# Mutating a minibinder against CheW

The target is the bacterial chemotaxis protein CheW.

Target sequence: MEGEMSELIVFTLKGEKFGIEIEKVREISEMVDVTRVPLAPPYVEGITNLRGEIVPIISLRKRFELGEVEGGEVILIEEKGKPVGFVVDKILGIVKVPKEKIKKVPRMMESVIETKYLKGVAQADKEKYIILDTEKIL

Starting binder: QNIFERLYELMIEEAKKRGELNPEIEKQLYSFLEFFFEIFESHNGDLPDEELEREFDREIPALLEALLKNR

A model of the two together, with the target as the first chain:
């Protein structure tokens, strides 16, 4: 099955490059206003109403304990039929990577975030994209 | 009865008081609580149901205000 491609929405967190499989992504946007949810973990910025849908907004910087920054951009994903927004530092765009260039995460991989949140690593010529496992983030 | 149903009823009653209840809002409130409990157990541990209900009830007016604002 040579030539099978994976498409990723790629973005940064603390200067590092990450990706989410495009099949998971509904849309991207600028930061939205949120309302805090009582007793929610600190990485939950809150909820927002997007066109009649209640959407939780999660800071990936806070989820991965990478420090805080002001601002950011939102990647709206769908997980198990439900919308969730991830706040990232900056969205870089879409990349296509052959599936054979996507490697499993080594058990002892050094990473800015814990490997349990990772699905794989995509290696392009001079770029490495760490692919997130969105199910594990919640 | 169970804590999920109790919180749901509290949110429904507040929406009724505002004249904002409809089937779509009912669906959205239910989805919100599914999300909440999905993340809640790992973060809050052994919080007694009555305490959770009390904390949640204090915040329900603000939550609904935000959720219904943009409809």
């Amino acid at each position: 099955m040579e030539g099978e491609m994976s498409e990723l929405i790629v973005f940064t967190l603390k200067g590092e490059k990450f990706g989410i499989e495009i099949e998971k992504v509904r849309e991207i946007s600028e930061m939205v206003d949120v309302t805090r949810v009582p007793l929610a973990p600190p990485y939950v910025e809150g909820i927002t109403n997007l066109r009649g849908e209640i959407v939780p907004i999660i800071s990936l910087r806070k989820r991965f304990e990478l420090g805080e920054v002001e601002g950011g951009e939102v990647i709206l994903i769908e997980e198990k039929g439900k919308p969730v927004g991830f706040v990232v530092d900056k969205i870089l765009g879409i990349v296509k990577v052959p599936k054979e260039k996507i490697k499993k995460v080594p058990r002892m991989m050094e990473s800015v975030i814990e490997t349990k949140y990772l699905k794989g690593v995509a290696q392009a010529d001079k770029e490495k994209y760490i692919i997130l496992d969105t199910e594990k983030i919640l | 009865q169970n804590i999920f149903e109790r919180l749901y009823e509290l949110m429904i009653e507040e929406a009724k008081k505002r004249g904002e209840l409809n089937p779509e809002i009912e669906k959205q409130l239910y989805s919100f609580l599914e999300f909440f409990f999905e993340i809640f157990e790992s973060h809050n541990g052994d919080l007694p149901d009555e305490e959770l209900e009390r904390e949640f009830d204090r915040e329900i007016p603000a939550l609904l205000e935000a959720l219904l604002k943009n409809r």

All structures and binding outcomes here come from computation, and none has been measured.

## 1. Glutamine 28 to asparagine

Changing the binder's glutamine 28 to asparagine is predicted to boost affinity for the target. In helix 2, Gln28 lies against CheW's Glu53 and Ile54 and hydrogen-bonds to the Ile54 backbone. Asn28 still touches Ile54 but bonds to the backbone of Gly52. The shorter amide may suit this stretch of exposed backbone better. This variant becomes the current lead.

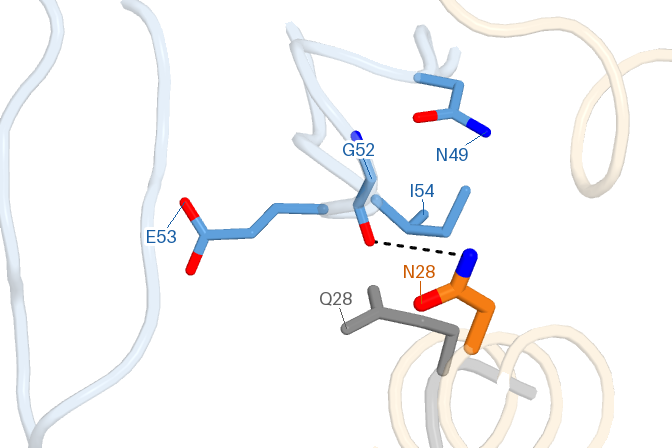
Glutamine 28 to asparagine near CheW's Asn49, Gly52, Glu53 and Ile54, with the old side chain gray, the new one orange and target residues blue. Only one of the repeated predictions is pictured each time, with dashes for its possible hydrogen bonds; the description keeps to bonds found in a majority of the models.

## 2. Glutamate 34 to proline

Predicted affinity after mutating glutamate 34 to proline turns out far lower. The binder's Glu34 forms a salt bridge with CheW's Lys82, whereas the proline variant has no reliably modelled binding position. Proline removes the charge and cannot donate the backbone hydrogen bond that helix 2 needs, so either loss could be responsible.

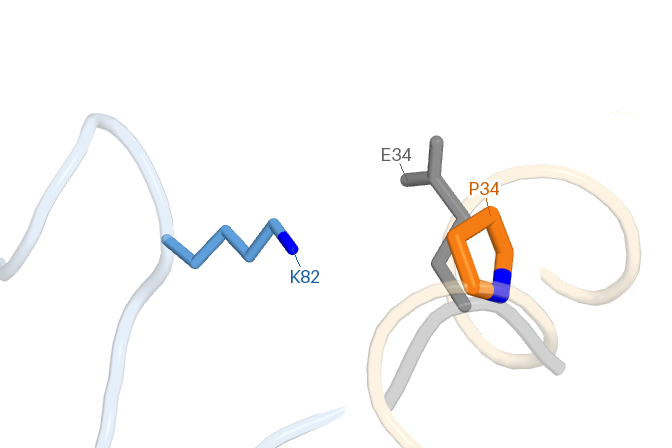
Glutamate 34 to proline, shown with CheW's Lys82.

## 3. Phenylalanine 56 to arginine

The model marks phenylalanine 56 to arginine as strongly affinity-reducing. From helix 3 of the binder, Phe56 rests on CheW's Pro38, but Arg56 finds no lasting partner. The binder shifts, and its Asn28 loses hold of the target's Gly52 and Ile54. A flexible, charged side chain is probably a poor substitute for a ring beside this nonpolar loop.

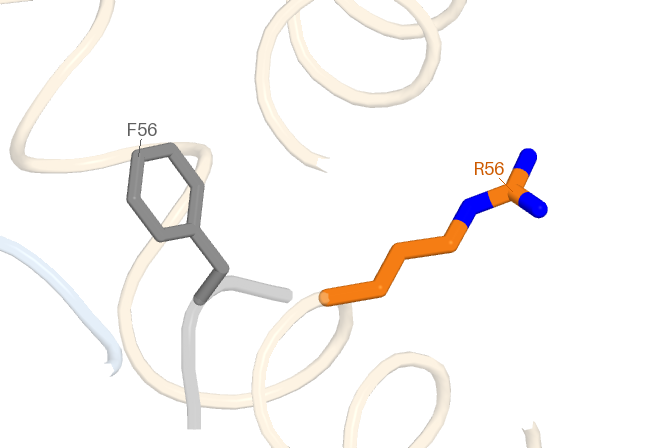
Phenylalanine 56 to arginine, with the old binder overlaid on the new pose and no target residue near enough to draw.

## 4. Glutamate 59 to arginine and arginine 71 to leucine

This variant pairs glutamate 59 to arginine with arginine 71 to leucine, and the predicted verdict is a severely impaired binder. In helix 3, position 59 trades CheW's Pro38 for Leu39. At the binder's tail, Arg71 touches the target's Asn49 and makes a backbone-to-backbone hydrogen bond with it, while Leu71 lies on Ile54 instead. The whole binder moves, and the damage cannot be assigned to either mutation alone.

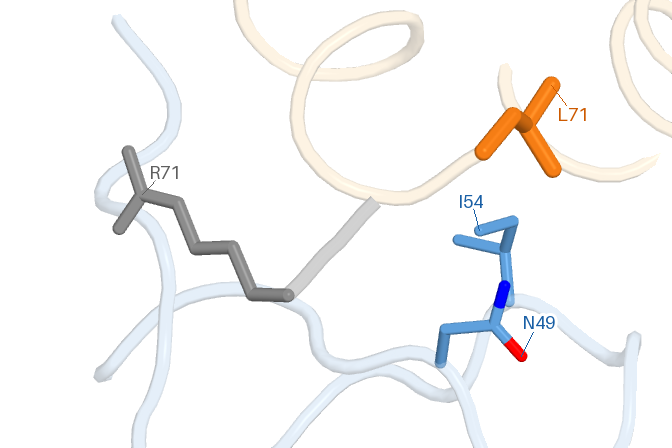
Arginine 71 to leucine near CheW's Asn49 and Ile54, with the old binder overlaid on the new pose.

## 5. Phenylalanine 40 to tyrosine and leucine 52 to valine

Together, phenylalanine 40 to tyrosine and leucine 52 to valine are expected to raise affinity. The old residues, in binder helices 2 and 3, only graze CheW's Leu39. Both replacements settle against it, as does the binder's Phe36. Better enclosure of this hydrophobic side chain plausibly outweighs a lost hydrogen bond from the binder's Asn44 to its backbone. The pair shares the credit and joins the current lead.

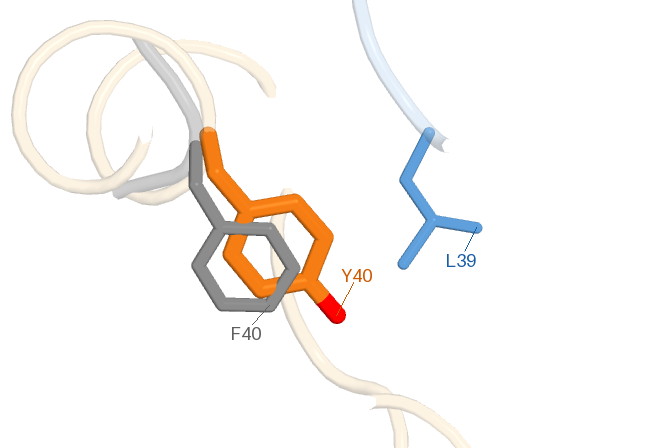
Phenylalanine 40 to tyrosine, shown with CheW's Leu39.

## 6. Leucine 10 to methionine and leucine 67 to isoleucine

With leucine 10 to methionine and leucine 67 to isoleucine, computed affinity comes out about the same. Position 10, in helix 1, makes no persistent contact with CheW in either form. In helix 3, Ile67 keeps leucine's contact with the target's Ile54 and its backbone hydrogen bond to Asn49. Both swaps preserve hydrophobic character, and neither is carried forward.

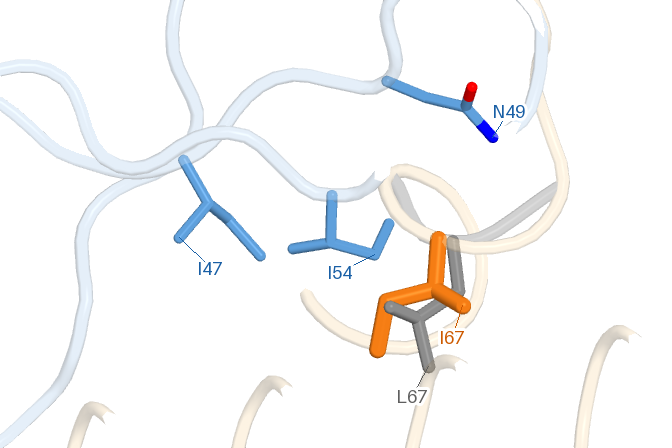
Leucine 67 to isoleucine beside CheW's Ile47, Asn49 and Ile54.

## 7. Leucine 67 to isoleucine

On its own, leucine 67 to isoleucine registers as roughly affinity-neutral in the prediction. The contacts with CheW's Asn49 and Ile54 survive again, so this lead seems to accept either isomer. The similar result also suggests that Met10 contributed little to the previous variant. The lead keeps Leu67.

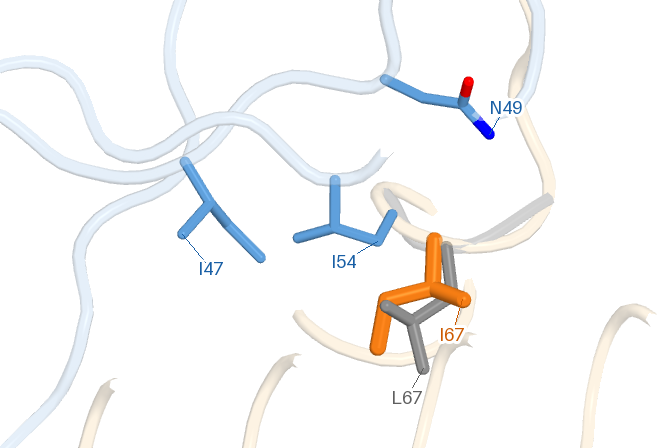
Leucine 67 to isoleucine, with CheW's Ile47, Asn49 and Ile54.

## 8. Glutamate 55 to proline

For glutamate 55 to proline, the computed verdict is a much weaker binder. Glu55 normally leans on CheW's Leu39, and with proline the model cannot place the binder with confidence. Proline probably distorts helix 3, which would also disturb the neighboring residues that face this target loop.

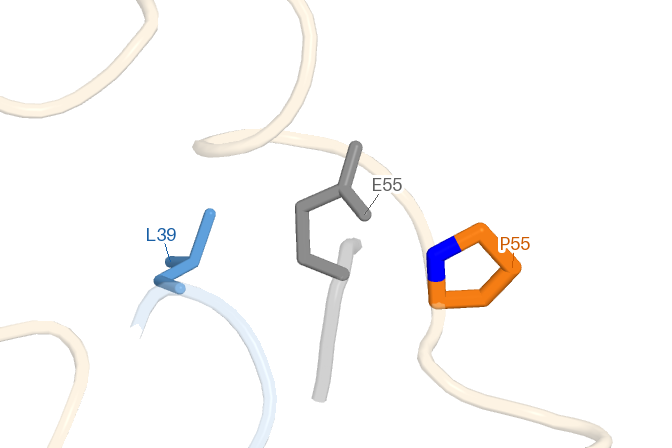
Glutamate 55 to proline near CheW's Leu39, with the variant overlaid on the earlier design's pose.

## 9. Glutamate 24 to tyrosine and phenylalanine 56 to tryptophan

Combining glutamate 24 to tyrosine with phenylalanine 56 to tryptophan is predicted to compromise affinity. In helix 2, Tyr24 lies against CheW's Gly52, which glutamate only brushes. Trp56 keeps the contact with the target's Pro38 and adds Val37. These gains do not explain the decline. The larger rings may fit awkwardly, but this variant cannot show which mutation is responsible.

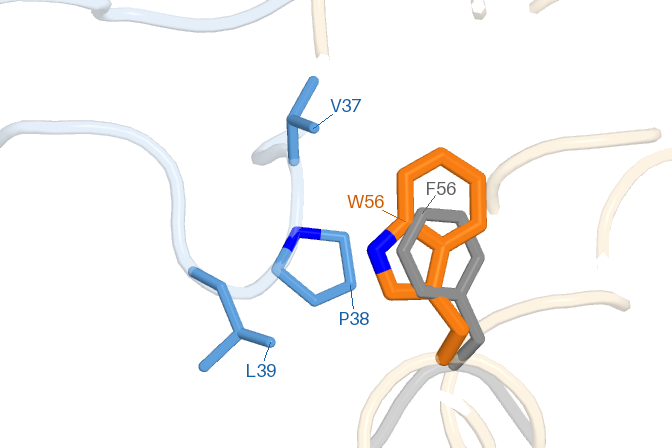
Phenylalanine 56 to tryptophan beside CheW's Val37, Pro38 and Leu39.

## 10. Phenylalanine 32 to tyrosine and glutamate 34 to leucine

Modelled affinity following phenylalanine 32 to tyrosine and glutamate 34 to leucine is far lower. Tyr32 keeps phenylalanine's contacts with CheW's Val37 and Ile47, but brings a polar hydroxyl to that greasy patch. Leu34 gives up the salt bridge to the target's Lys82 and gains no steady contact. Both variants that remove Glu34 fare badly, hinting that its charge matters, though neither isolates that effect.

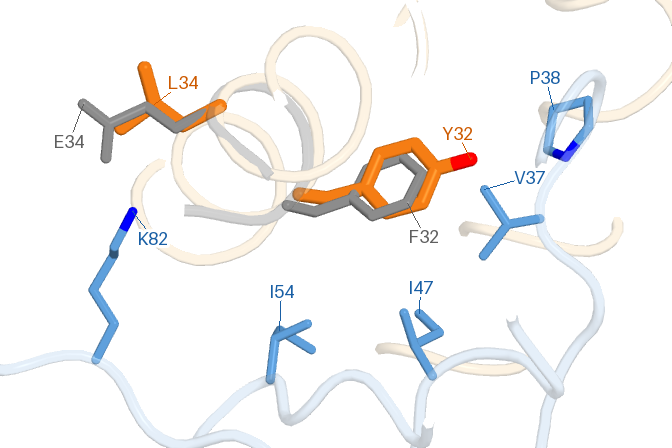
Phenylalanine 32 to tyrosine and glutamate 34 to leucine, with CheW's Val37, Pro38, Ile47, Ile54 and Lys82.

## 11. Glutamate 24 to tryptophan and serine 42 to lysine

Glutamate 24 to tryptophan plus serine 42 to lysine is predicted to be affinity-enhancing. Where Glu24 hardly reaches CheW, Trp24 hydrogen-bonds to the Gly52 backbone and lies on Ile54, a natural job for a large ring with an NH donor. Ser42 has no regular partner, but the longer Lys42 touches the target's terminal Leu138 and bonds to its backbone.

The binder shifts, with Asn28 adding a bond to CheW's Ile54 backbone and Phe36 leaving Leu39 for Ala40 and Val44. Anchoring helix 2 toward both ends may explain the gain, though the mutations' separate contributions are unknown. Both enter the current lead.

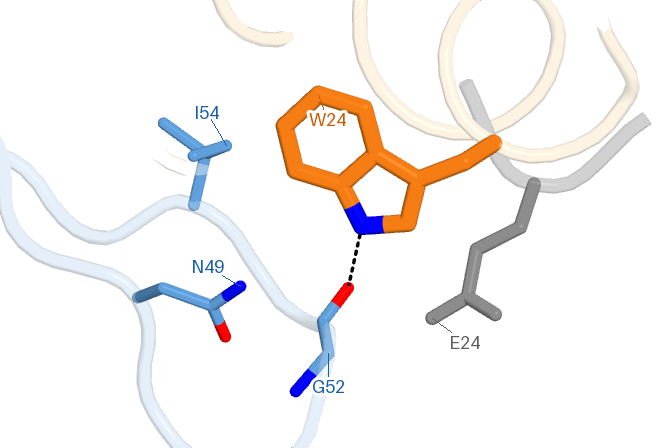
Glutamate 24 to tryptophan near CheW's Asn49, Gly52 and Ile54.

## 12. Glutamate 14 to arginine and alanine 66 to valine

The variant with glutamate 14 to arginine and alanine 66 to valine is a weaker binder by the model's estimate. Position 14, in helix 1, has no stable target contact before or after. In helix 3, Ala66 only skims CheW, while Val66 presses on Thr35, Ile47, Thr48 and Asn49 and makes a backbone hydrogen bond to Asn49.

However, the binder moves, and Trp24 and Asn28 lose their bonds to the target's Gly52. Added bulk may push helix 2 off its anchors, although an effect of Arg14 cannot be excluded.

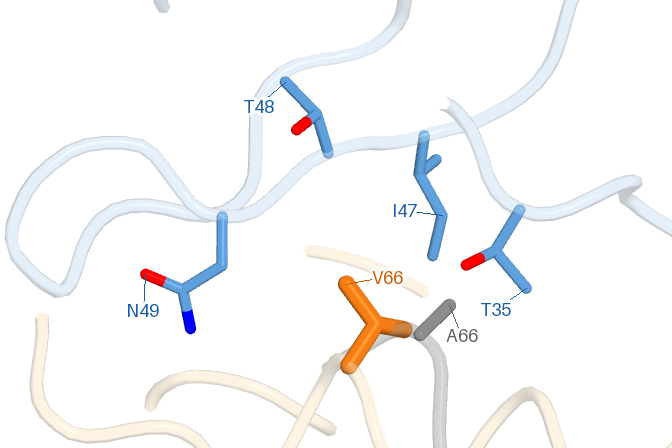
Alanine 66 to valine near CheW's Thr35, Ile47, Thr48 and Asn49, with the old binder overlaid on the new pose.

## 13. Arginine 71 to asparagine

The arginine 71 to asparagine mutation is expected to cut affinity sharply. In this lead, either residue makes only glancing contact with CheW's Asn49, so local contacts do not account for the drop. The binder does shift, and its Phe36 comes away from the target's Ala40, Val44 and Ile47. Arg71 may help set the binding position indirectly.

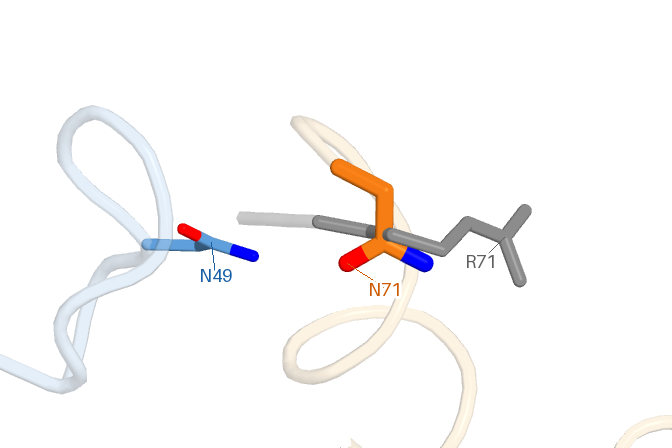
Arginine 71 to asparagine near CheW's Asn49, with the old binder overlaid on the new pose.

## 14. Histidine 43 to arginine and arginine 71 to glutamine

After histidine 43 to arginine and arginine 71 to glutamine, predicted affinity is much lower. Near the end of helix 2, Arg43 keeps histidine's contact with CheW's Pro41, while Gln71 loses even the faint touch on Asn49. The binder moves again, and Phe36 leaves the target's Ala40 and Val44. The resemblance to the previous variant points toward losing Arg71, without clearing Arg43.

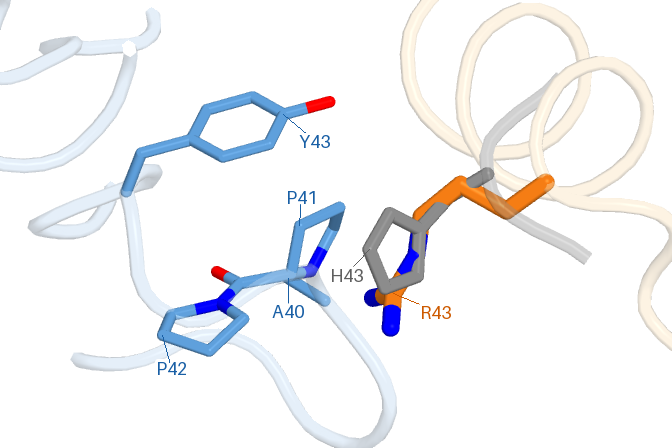
Histidine 43 to arginine beside CheW's Ala40, Pro41, Pro42 and Tyr43.

## 15. Isoleucine 39 to leucine and glutamate 55 to phenylalanine

The model rates isoleucine 39 to leucine with glutamate 55 to phenylalanine as strongly affinity-reducing. The binder's Ile39, in helix 2, touches CheW's Pro41 and Tyr43, but leucine retains only Pro41. Phe55 contacts the target's Leu39, as glutamate does. Meanwhile, the binder's Tyr40 loses that leucine, and its Glu59 and Leu63 lose Pro38. The new shapes together seem to spoil the fit around this loop.

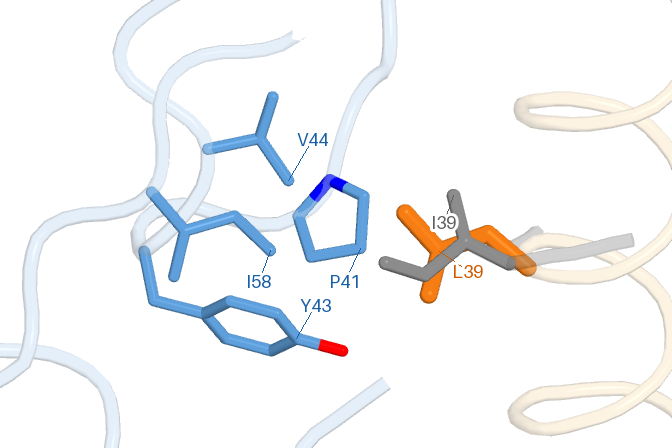
Isoleucine 39 to leucine, with CheW's Pro41, Tyr43, Val44 and Ile58.

## 16. Leucine 67 to isoleucine

Applied to the current lead, leucine 67 to isoleucine yields a predicted verdict of weaker binding. Ile67 still touches CheW's Ile54, but the binder's Phe36 trades Val44 and Ile47 for Leu39. The same swap was neutral before Trp24 and Lys42 arrived, so the shifted interface may be less tolerant of isoleucine's branch near the backbone.

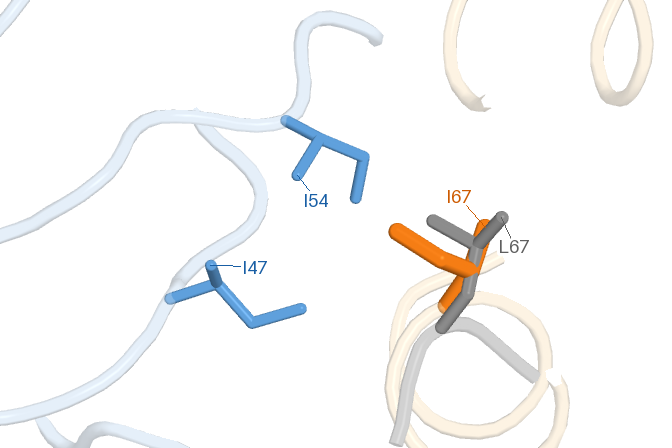
Leucine 67 to isoleucine beside CheW's Ile47 and Ile54.

## 17. Phenylalanine 56 to methionine

Mutating phenylalanine 56 to methionine is predicted to reduce affinity. In this lead, Phe56 sits against CheW's Leu39, which Met56 scarcely reaches. The binder's Phe36 also moves toward that leucine and away from Ala40, Val44 and Ile47. Since variants carrying arginine or tryptophan here also fall behind, phenylalanine's particular size and shape seem to matter.

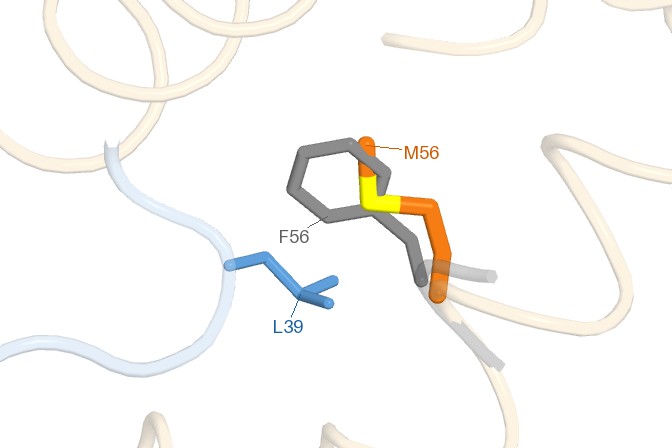
Phenylalanine 56 to methionine, shown with CheW's Leu39.

## What CheW wants from a binder

The best design overall is variant 11, carrying Trp24, Asn28, Tyr40, Lys42 and Val52. It has a confidently modelled interface and is predicted to bind far better than the starting binder.

Its sequence: QNIFERLYELMIEEAKKRGELNPWIEKNLYSFLEFFFEIYEKHNGDLPDEEVEREFDREIPALLEALLKNR

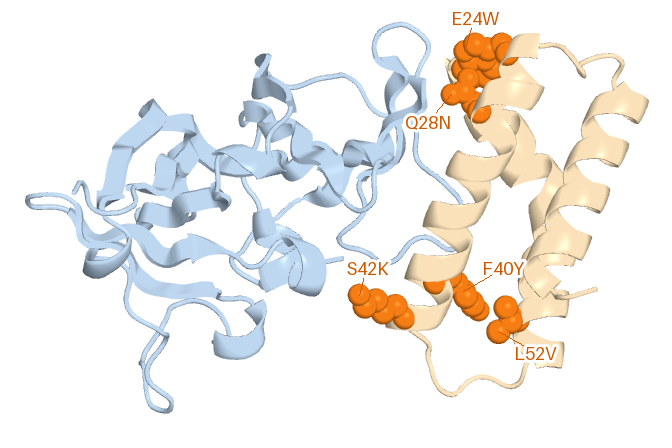
The final complex, with CheW pale blue, the binder pale orange and side chains that differ from the start as orange spheres.

The predictions favor a closely fitted hydrophobic center. The binder's Phe32 and Phe36 cover CheW's Val37 and Ile47, Phe35 meets Pro56 and Ile58, and Ile39 meets Pro41 and Tyr43. Aromatic Tyr40 and Phe56 flank the target's Leu39, while Leu63 and Leu67 rest on Pro38 and Ile54.

Around that center, they favor hydrogen-bond donors at binder positions 24, 28 and 42, reaching the backbone of CheW's Gly52, Ile54 and Leu138. The binder's Asn70 adds bonds to the target's Thr35 and Asn49. The models also support keeping an acid at position 34 opposite CheW's Lys82, a small residue at 66 and, for less clear reasons, arginine at 71.

They argue against proline within the contacting helices, replacing Phe56, and added bulk that gains local contacts at the expense of existing ones. Even a conservative swap deserves a fresh prediction once the binder has shifted.